An exposed phenylalanine lies among other aromatic side chains on the beta sheet of this target, an RRM domain-containing protein from the Pentapetalae group of flowering plants. The binder is a nanobody. All structures here are modeled, so every effect on binding is a prediction, not a measurement.

Target: MTNSSVYVGNLHEGVNNRVLYDILIQAGYVIDLYIPYDMETNKHKGFAFVKYETKEIADYAVKLFSDIVILYEKTLKFAISRPMTTPNIPSRPSSNRRVYGK

Starting nanobody: QVQLVESGGGVVQPGRSLRLSCAASGSLEGFLVMGWYRQAPGKQRELVASILNSGDIPNYADSVKGRFTISRDNSKNTMYLQMNSLKPEDTAVYYCYALDASYWGDSFSPSHDYWGQGTQVTVSS

Backbone model:
Amino acid sequence: MTNSSVYVGNLHEGVNNRVLYDILIQAGYVIDLYIPYDMETNKHKGFAFVKYETKEIADYAVKLFSDIVILYEKTLKFAISRPMTTPNIPSRPSSNRRVYGK
Amino acid sequence: QVQLVESGGGVVQPGRSLRLSCAASGSLEGFLVMGWYRQAPGKQRELVASILNSGDIPNYADSVKGRFTISRDNSKNTMYLQMNSLKPEDTAVYYCYALDASYWGDSFSPSHDYWGQGTQVTVSS
Repeated sequence: MTNSSVYVGNLHEGVNNRVLYDILIQAGYVIDLYIPYDMETNKHKGFAFVKYETKEIADYAVKLFSDIVILYEKTLKFAISRPMTTPNIPSRPSSNRRVYGK
Repeated sequence: QVQLVESGGGVVQPGRSLRLSCAASGSLEGFLVMGWYRQAPGKQRELVASILNSGDIPNYADSVKGRFTISRDNSKNTMYLQMNSLKPEDTAVYYCYALDASYWGDSFSPSHDYWGQGTQVTVSS
């Protein structure tokens, strides 16, 4: 199992997908970038997750960006995050997308 | 499916401490991030603190940094918020929150967020 996901924390509310993506691609090919939003406040939650093509790229990104990326006077935090795993949903139908426990 | 239940709220004097607990009905290992939000009367809810499950990396709102500490105990399926040096402006309903790891990576569709019912914290003399 290859862990190629990176947590990006300490995001000022003004940081958006485009700004973050333009930084993240400097380390390598980005498969996916996810910034969770609170739809009631229309603000992101202060963190994001990026999936790189390989574990080596993810490790490089953490080393490259840690303690040097500053946006809106906030220094971003970078750490290897856990890959996506099976959640706390009991059983699920055969589907590519999980149905959250409704 | 997963339930989050907060406890530990109350009425305290300024400068005192409270410890909030958030008990989950299942394992915390399925969550990517957990955290605390608060909502004061007439305001939008705001992030107080969050913790990345991988490596327990915390993140804090500027207004609570240095005073509040977020932590988890996976053996008890419980997340905590230690609130020290409480101020009247910390008065709010505090909600625990969790983001399900299996669903990140979808577009702007809401991830599957789990929210507790809230616990009241009141700081007044």

Numbering is sequential along each chain, not by an antibody scheme. Mutations are always in the nanobody, and each variant is compared with the baseline, the best design so far.

## Ser102 and Tyr103

What happens when CDR3 takes Ser102 to Glu and Tyr103 to Gly? The serine grazes the target, while the tyrosine packs against target Arg98 and Tyr100 and hydrogen-bonds to the Arg98 backbone. Predicted binding is unchanged, and the baseline stays. Both new residues only brush target Met84, suggesting that the tyrosine's contacts are dispensable.

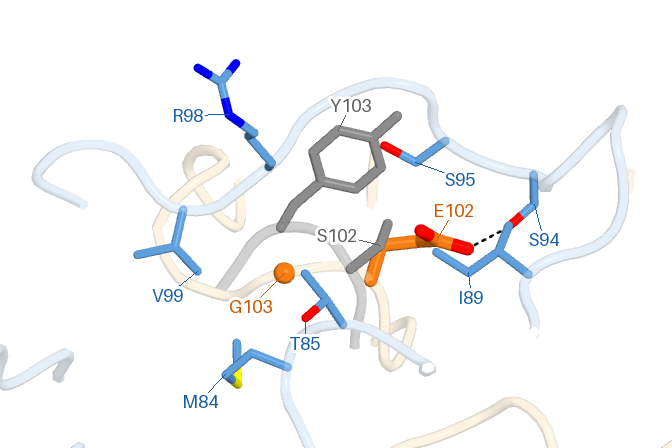
Ser102 to Glu and Tyr103 to Gly near target Met84 and Arg98, with old side chains gray, new ones orange and target residues blue. Each close-up shows one of several predicted models, with close polar atoms joined by dashes; only those that persist from model to model count as bonds in the text.

## Tyr103 alone

What about Tyr103 to Phe, which removes only the hydroxyl from the ring touching target Arg98 and Tyr100? Predicted binding is improved, making this the baseline. The pose shifts: Phe103 packs against target Lys51 and Pro83, and its backbone hydrogen-bonds to target Met84 and Thr86. A less polar ring may let the loop settle differently.

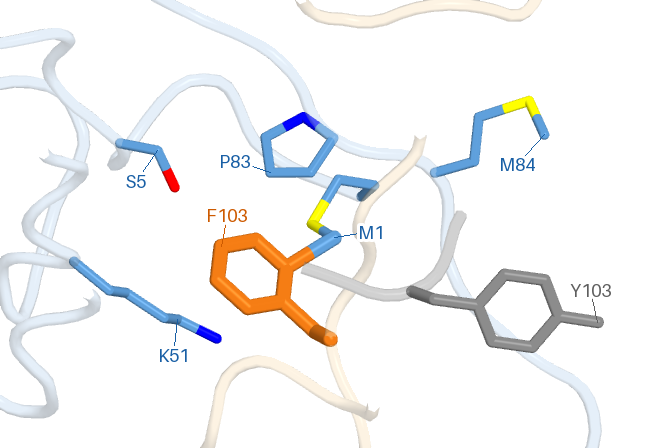
Tyr103 to Phe near target Lys51, Pro83 and Met84, with the old binder overlaid on the new pose.

## Leu52 and Ser54

How does CDR2 respond to Leu52 to Phe and Ser54 to Gln? The leucine rests on target Tyr7 and Phe49, and the serine just reaches target Ile80. The pair is expected to enhance affinity and is carried forward.

In a shifted pose, Phe52 keeps both aromatic partners and adds target Ala79 and Ser81. Gln54 hydrogen-bonds to target Ser81 and the Arg82 backbone, while nanobody Asn59 gains bonds to target Tyr7 and Lys77. A broader ring and a longer polar side chain probably cover the sheet and its edge better, though their shares cannot be separated.

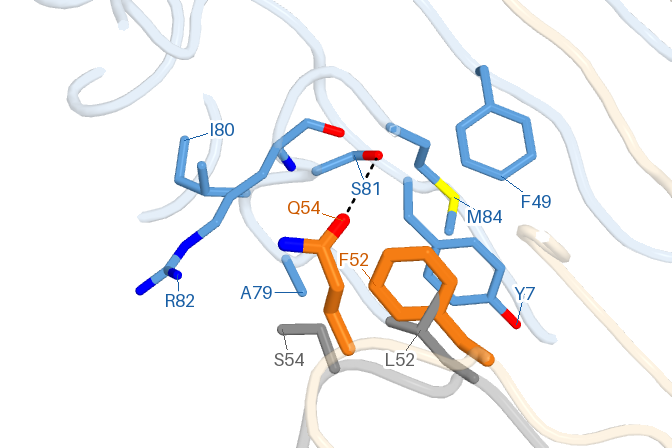
Leu52 to Phe and Ser54 to Gln beside target Tyr7, Phe49, Ser81 and Arg82.

## Val33 and Gln54

Can polarity trade places, with Val33 to Ser in CDR1 and Gln54 to Leu? The valine sits against target Phe47 and Phe49, and the glutamine bonds to target Ser81 and Arg82. Predicted binding is sharply reduced, and the variant is dropped. No reliable pose emerges, so lost hydrophobic packing and lost hydrogen bonds are only plausible explanations.

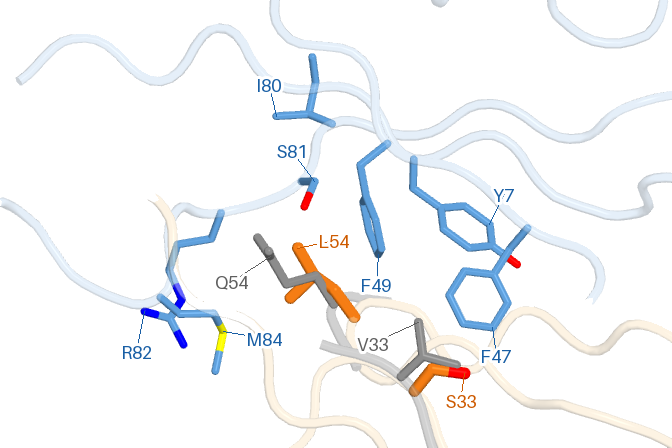
Val33 to Ser and Gln54 to Leu with target Phe47, Phe49, Ser81 and Arg82.

## Gln54 and Tyr97

What if Gln54 to Leu comes instead with Tyr97 to His, at a CDR3 position touching target Lys45? This is predicted to be harmful, so the baseline stands. His97 still meets the lysine, and Leu54 packs on target Ser81 and Arg82 without the glutamine's hydrogen bonds, a likely cost. The milder loss also casts suspicion on Ser33 in the previous variant.

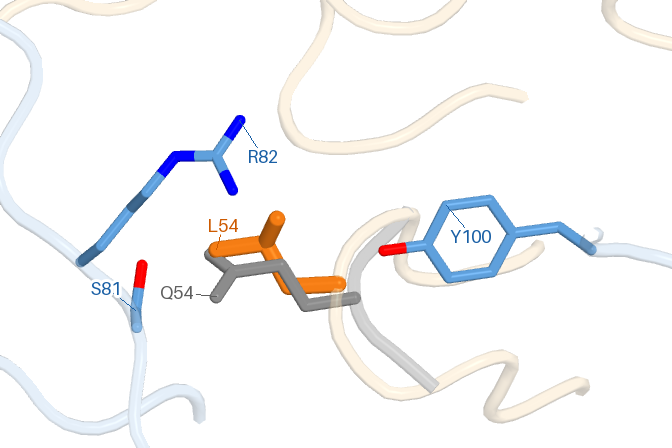
Gln54 to Leu near target Ser81 and Arg82, with the old binder overlaid on the new pose.

## Gly30 and Phe103

Does bulk matter at Gly30 to Leu in CDR1 and Phe103 to Trp? Neither old residue has a steady target contact in the current pose. Predicted binding stays level, and neither mutation is kept. Trp103 reaches target Asp32 and Lys51 without evident benefit, while Leu30 finds no lasting partner.

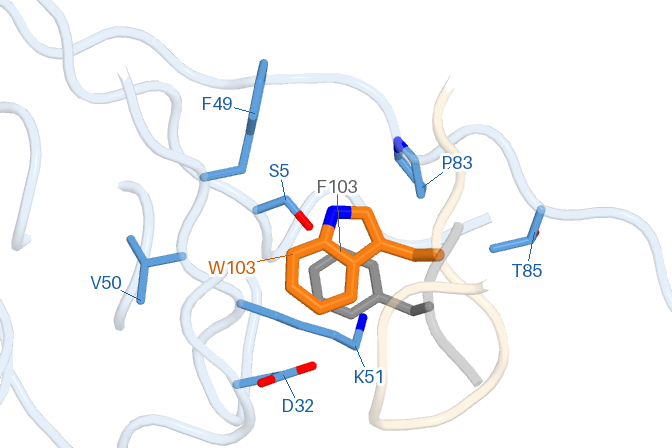
Phe103 to Trp near target Asp32 and Lys51.

## Trp104 and Gly105

What comes of Trp104 to Ser and Gly105 to Arg, two CDR3 positions currently without stable target contacts? Predicted binding is improved, and both join the baseline. The pose shifts, both backbones hydrogen-bond to target Lys51, and Arg105 packs against target Met1. Since the bonds involve the main chain, loop shape may be what matters.

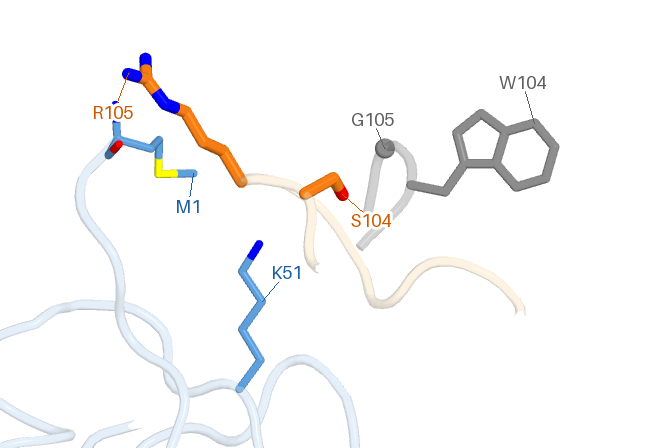
Trp104 to Ser and Gly105 to Arg beside target Met1 and Lys51, with the old binder overlaid on the new pose.

## Leu28 and Gly30

Is CDR1 sensitive to Leu28 to Ile and Gly30 to Ser? The leucine has no steady partner, and the glycine skims target Met84, Thr86 and Asn88. The pair is predicted to be harmless but is not adopted. Ile28 stays unengaged and Ser30 grazes target Met84, so both seem peripheral.

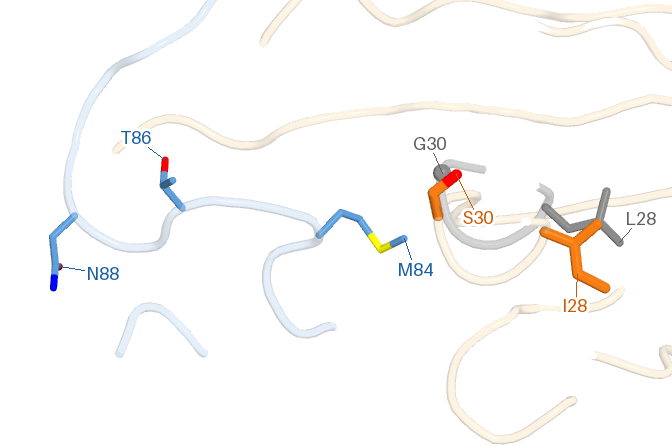
Leu28 to Ile and Gly30 to Ser, shown with target Met84, Thr86 and Asn88.

## Ala101

What does Ala101 to Leu do, where CDR3 lightly touches target Met84? Predicted binding is unchanged, as is the baseline. Leu101 does pack against target Tyr34 and Phe49, so contacts alone do not explain the result.

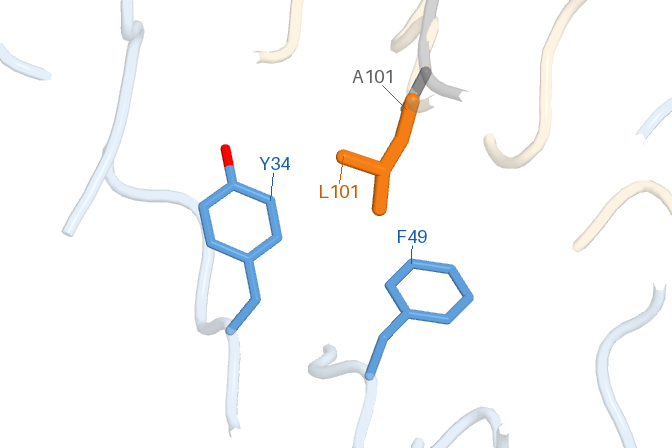
Ala101 to Leu beside target Tyr34 and Phe49.

## Leu32

Can a charge sit against target Phe49 and Met84, as Leu32 to Glu in CDR1 requires? It is predicted to be harmless, though it is not kept. The pose shifts and Glu32 retains both partners, perhaps packing with its carbon stem while the charge faces water.

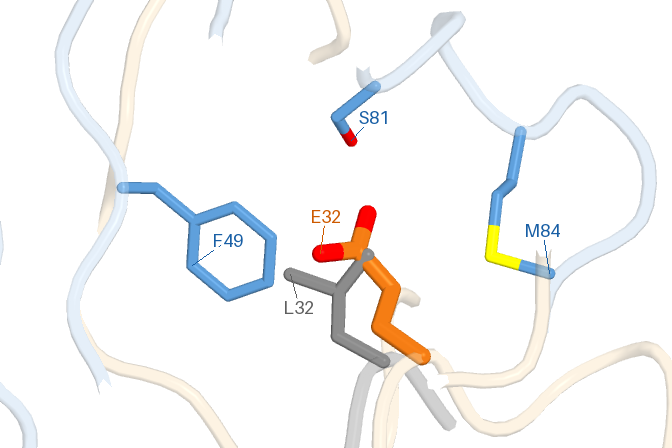
Leu32 to Glu near target Phe49, Ser81 and Met84.

## Asp106 and Phe108

How do Asp106 to Glu and Phe108 to Arg fare in CDR3? The aspartate hardly meets the target, but the ring contacts target Asp32, Tyr34, Phe49, Val50 and Lys51. Predicted binding is unchanged, and the baseline remains. Glu106 has no steady contact and Arg108 merely brushes target Tyr34. New CDR1 contacts with target Arg82 in the shifted pose may compensate.

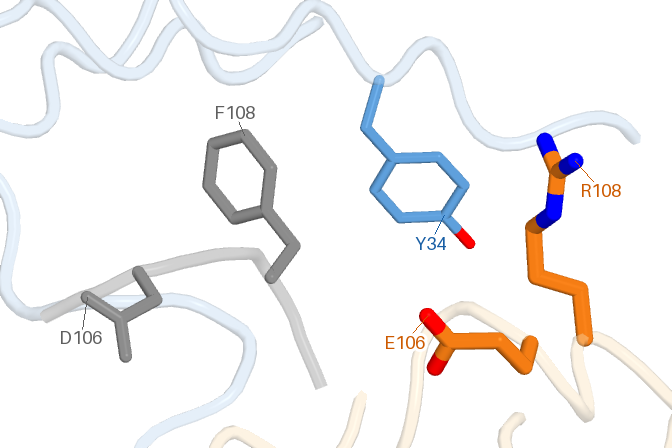
Asp106 to Glu and Phe108 to Arg with target Tyr34, the old binder overlaid on the new pose.

## Gly30 and Leu32

Do Gly30 to Ser and Leu32 to Glu interact, given that both old residues border target Met84? Predicted binding holds steady, and neither is retained. Glu32 again packs on target Phe49 and Met84, while Ser30 stays at the fringe.

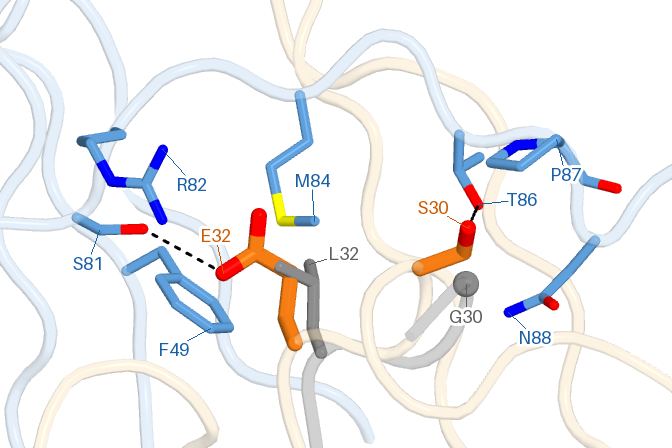
Gly30 to Ser and Leu32 to Glu near target Phe49, Met84 and Asn88.

## Gly30 alone

And Gly30 to Ser by itself, beside target Met84, Thr86 and Asn88? No change in affinity is expected, so glycine stays. The serine only grazes target Met84, probably too lightly to matter.

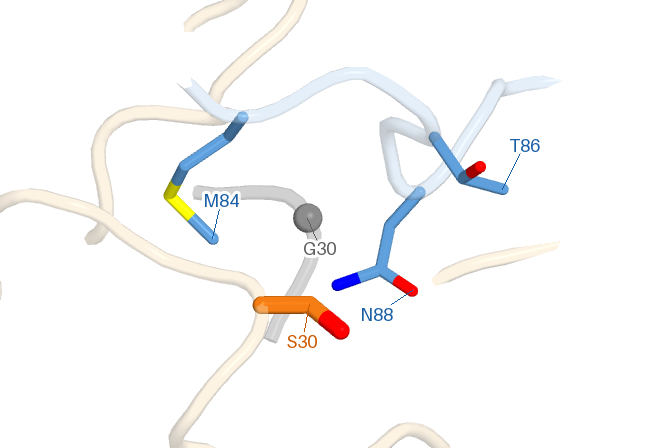
Gly30 to Ser near target Met84, Thr86 and Asn88.

## Leu32 and Leu99

What if Leu32 to Glu accompanies Leu99 to Phe in CDR3? Leu32 touches target Phe49 and Met84, and Leu99 rests on target Phe47. The pair is expected to reduce affinity and is discarded.

Glu32 hydrogen-bonds to target Ser81, and Phe99 spreads across target Tyr34, Pro36, Phe47 and Phe49. However, the pose shifts, and nanobody Val33 and Phe108 lose contacts. Because Glu32 alone is tolerated, crowding by the new ring is the likelier cause.

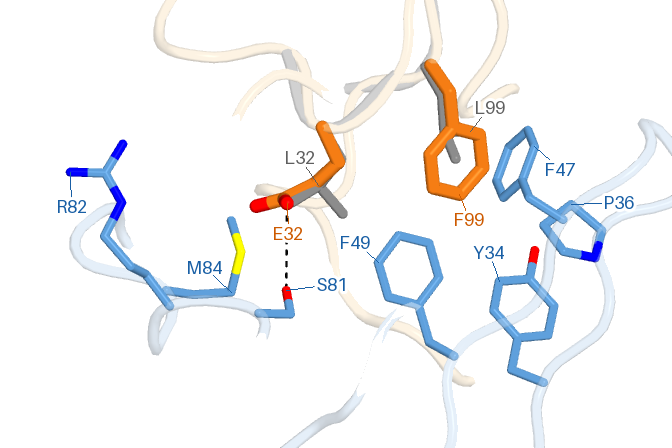
Leu32 to Glu and Leu99 to Phe among target Tyr34, Phe47 and Phe49, with the old binder overlaid on the new pose.

## Ser104 and Pro110

What follows from Ser104 to Trp and Pro110 to Ser in CDR3? The serine's backbone bonds to target Lys51, and the proline skims target Tyr100 and Gly101. Predicted binding is unchanged, leaving the baseline in place. Neither replacement makes a steady contact. Restoring tryptophan without apparent cost hints that Arg105 matters more than Ser104.

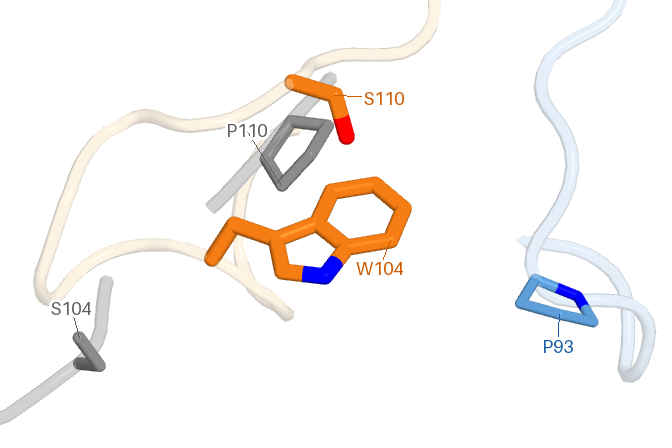
Ser104 to Trp and Pro110 to Ser, shown with target Pro93 and the old binder overlaid on the new pose.

## Phe52 and Ser104

What about Phe52 to Leu with Ser104 to Lys? The ring covers target Tyr7, Phe49 and Ser81, while the serine's backbone bonds to target Lys51. Predicted binding is reduced, so both are set aside. In a shifted pose, Leu52 misses target Ser81, and Lys104 trades the backbone bond for contact with target Pro87. The smaller side chain at 52 may be responsible, but the lysine could contribute.

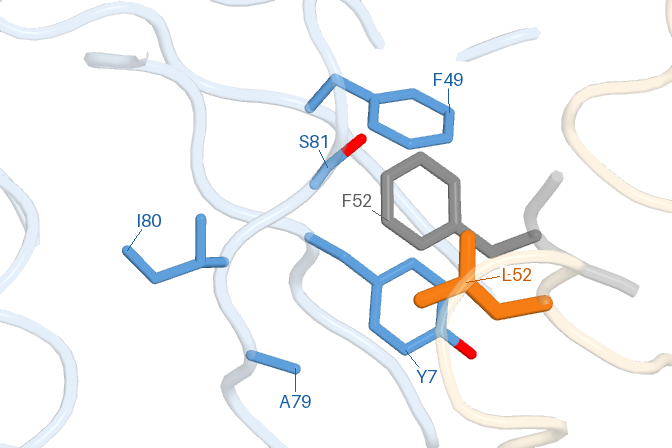
Phe52 to Leu against target Tyr7, Phe49 and Ser81.

## Asp106 and Phe108 again

Can the ring move along the loop, with Asp106 to Tyr and Phe108 to Leu? Asp106 is marginal, whereas Phe108 packs broadly around target Tyr34 and Lys51. The swap is predicted to be harmless and is not kept. Tyr106 grazes target Arg97 and Leu108 has no steady partner. Again the pose shifts and CDR1 gains contacts with target Arg82, possibly offsetting the loss.

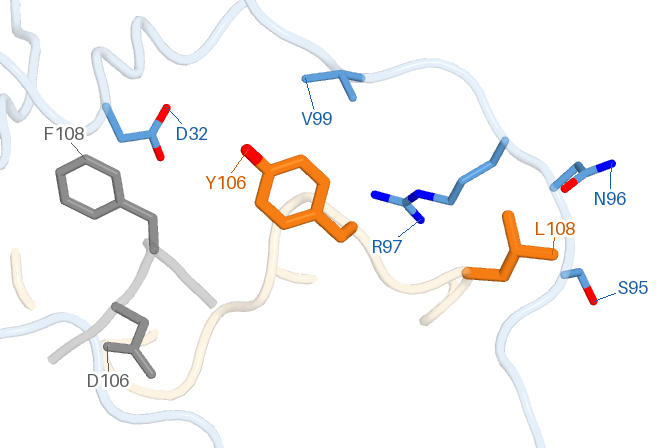
Asp106 to Tyr and Phe108 to Leu near target Asp32 and Arg97, with the old binder overlaid on the new pose.

## Leu32 and Pro110

What do Leu32 to Pro and Pro110 to Asp bring? The leucine meets target Phe49 and Met84, and the proline brushes target Tyr100 and Gly101. Predicted binding is unchanged, and the baseline holds. Pro32 keeps both partners, while Asp110 packs along target Arg92 to Ser94 and bonds to the Ser94 backbone. This stretch may be too flexible to reward new contacts.

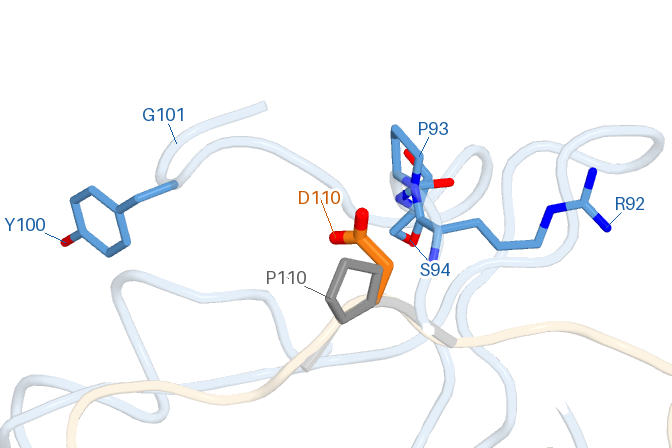
Pro110 to Asp beside target Arg92, Pro93 and Ser94.

## What this target wants

The best design carries Leu52 to Phe, Ser54 to Gln, Tyr103 to Phe, Trp104 to Ser and Gly105 to Arg. Its predicted binding is greatly improved over the start, with moderate confidence in the modeled interface.

Final nanobody: QVQLVESGGGVVQPGRSLRLSCAASGSLEGFLVMGWYRQAPGKQRELVASIFNQGDIPNYADSVKGRFTISRDNSKNTMYLQMNSLKPEDTAVYYCYALDASFSRDSFSPSHDYWGQGTQVTVSS

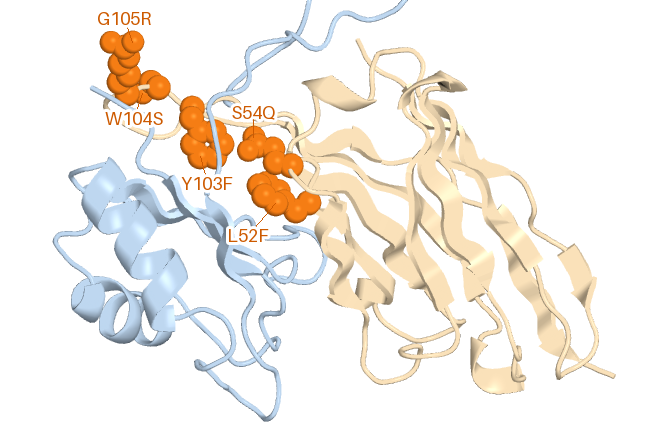
The final complex, with the target pale blue, the nanobody pale orange and the changed side chains as orange spheres.

The predictions favor hydrophobic cover over target Tyr7, Phe47 and Phe49, supplied by nanobody Val33, Phe52 and Leu99. At the edges they favor hydrogen bonds: Gln54 to target Arg82, Asn59 to target Tyr7 and Lys77, and the backbone around Arg105 to target Lys51. Position 103 does best with Phe or Trp. Salt bridges from nanobody Arg45 to target Asp38 and Glu40, Asp62 to target Lys74, and Asp113 to target Lys45 persist, but are untested.

Nanobody positions 30, 32, 106, 108 and 110 look tolerant. The predictions argue against Ser at 33, Leu at 52 or 54, and Phe at 99, although each warning comes from paired mutations.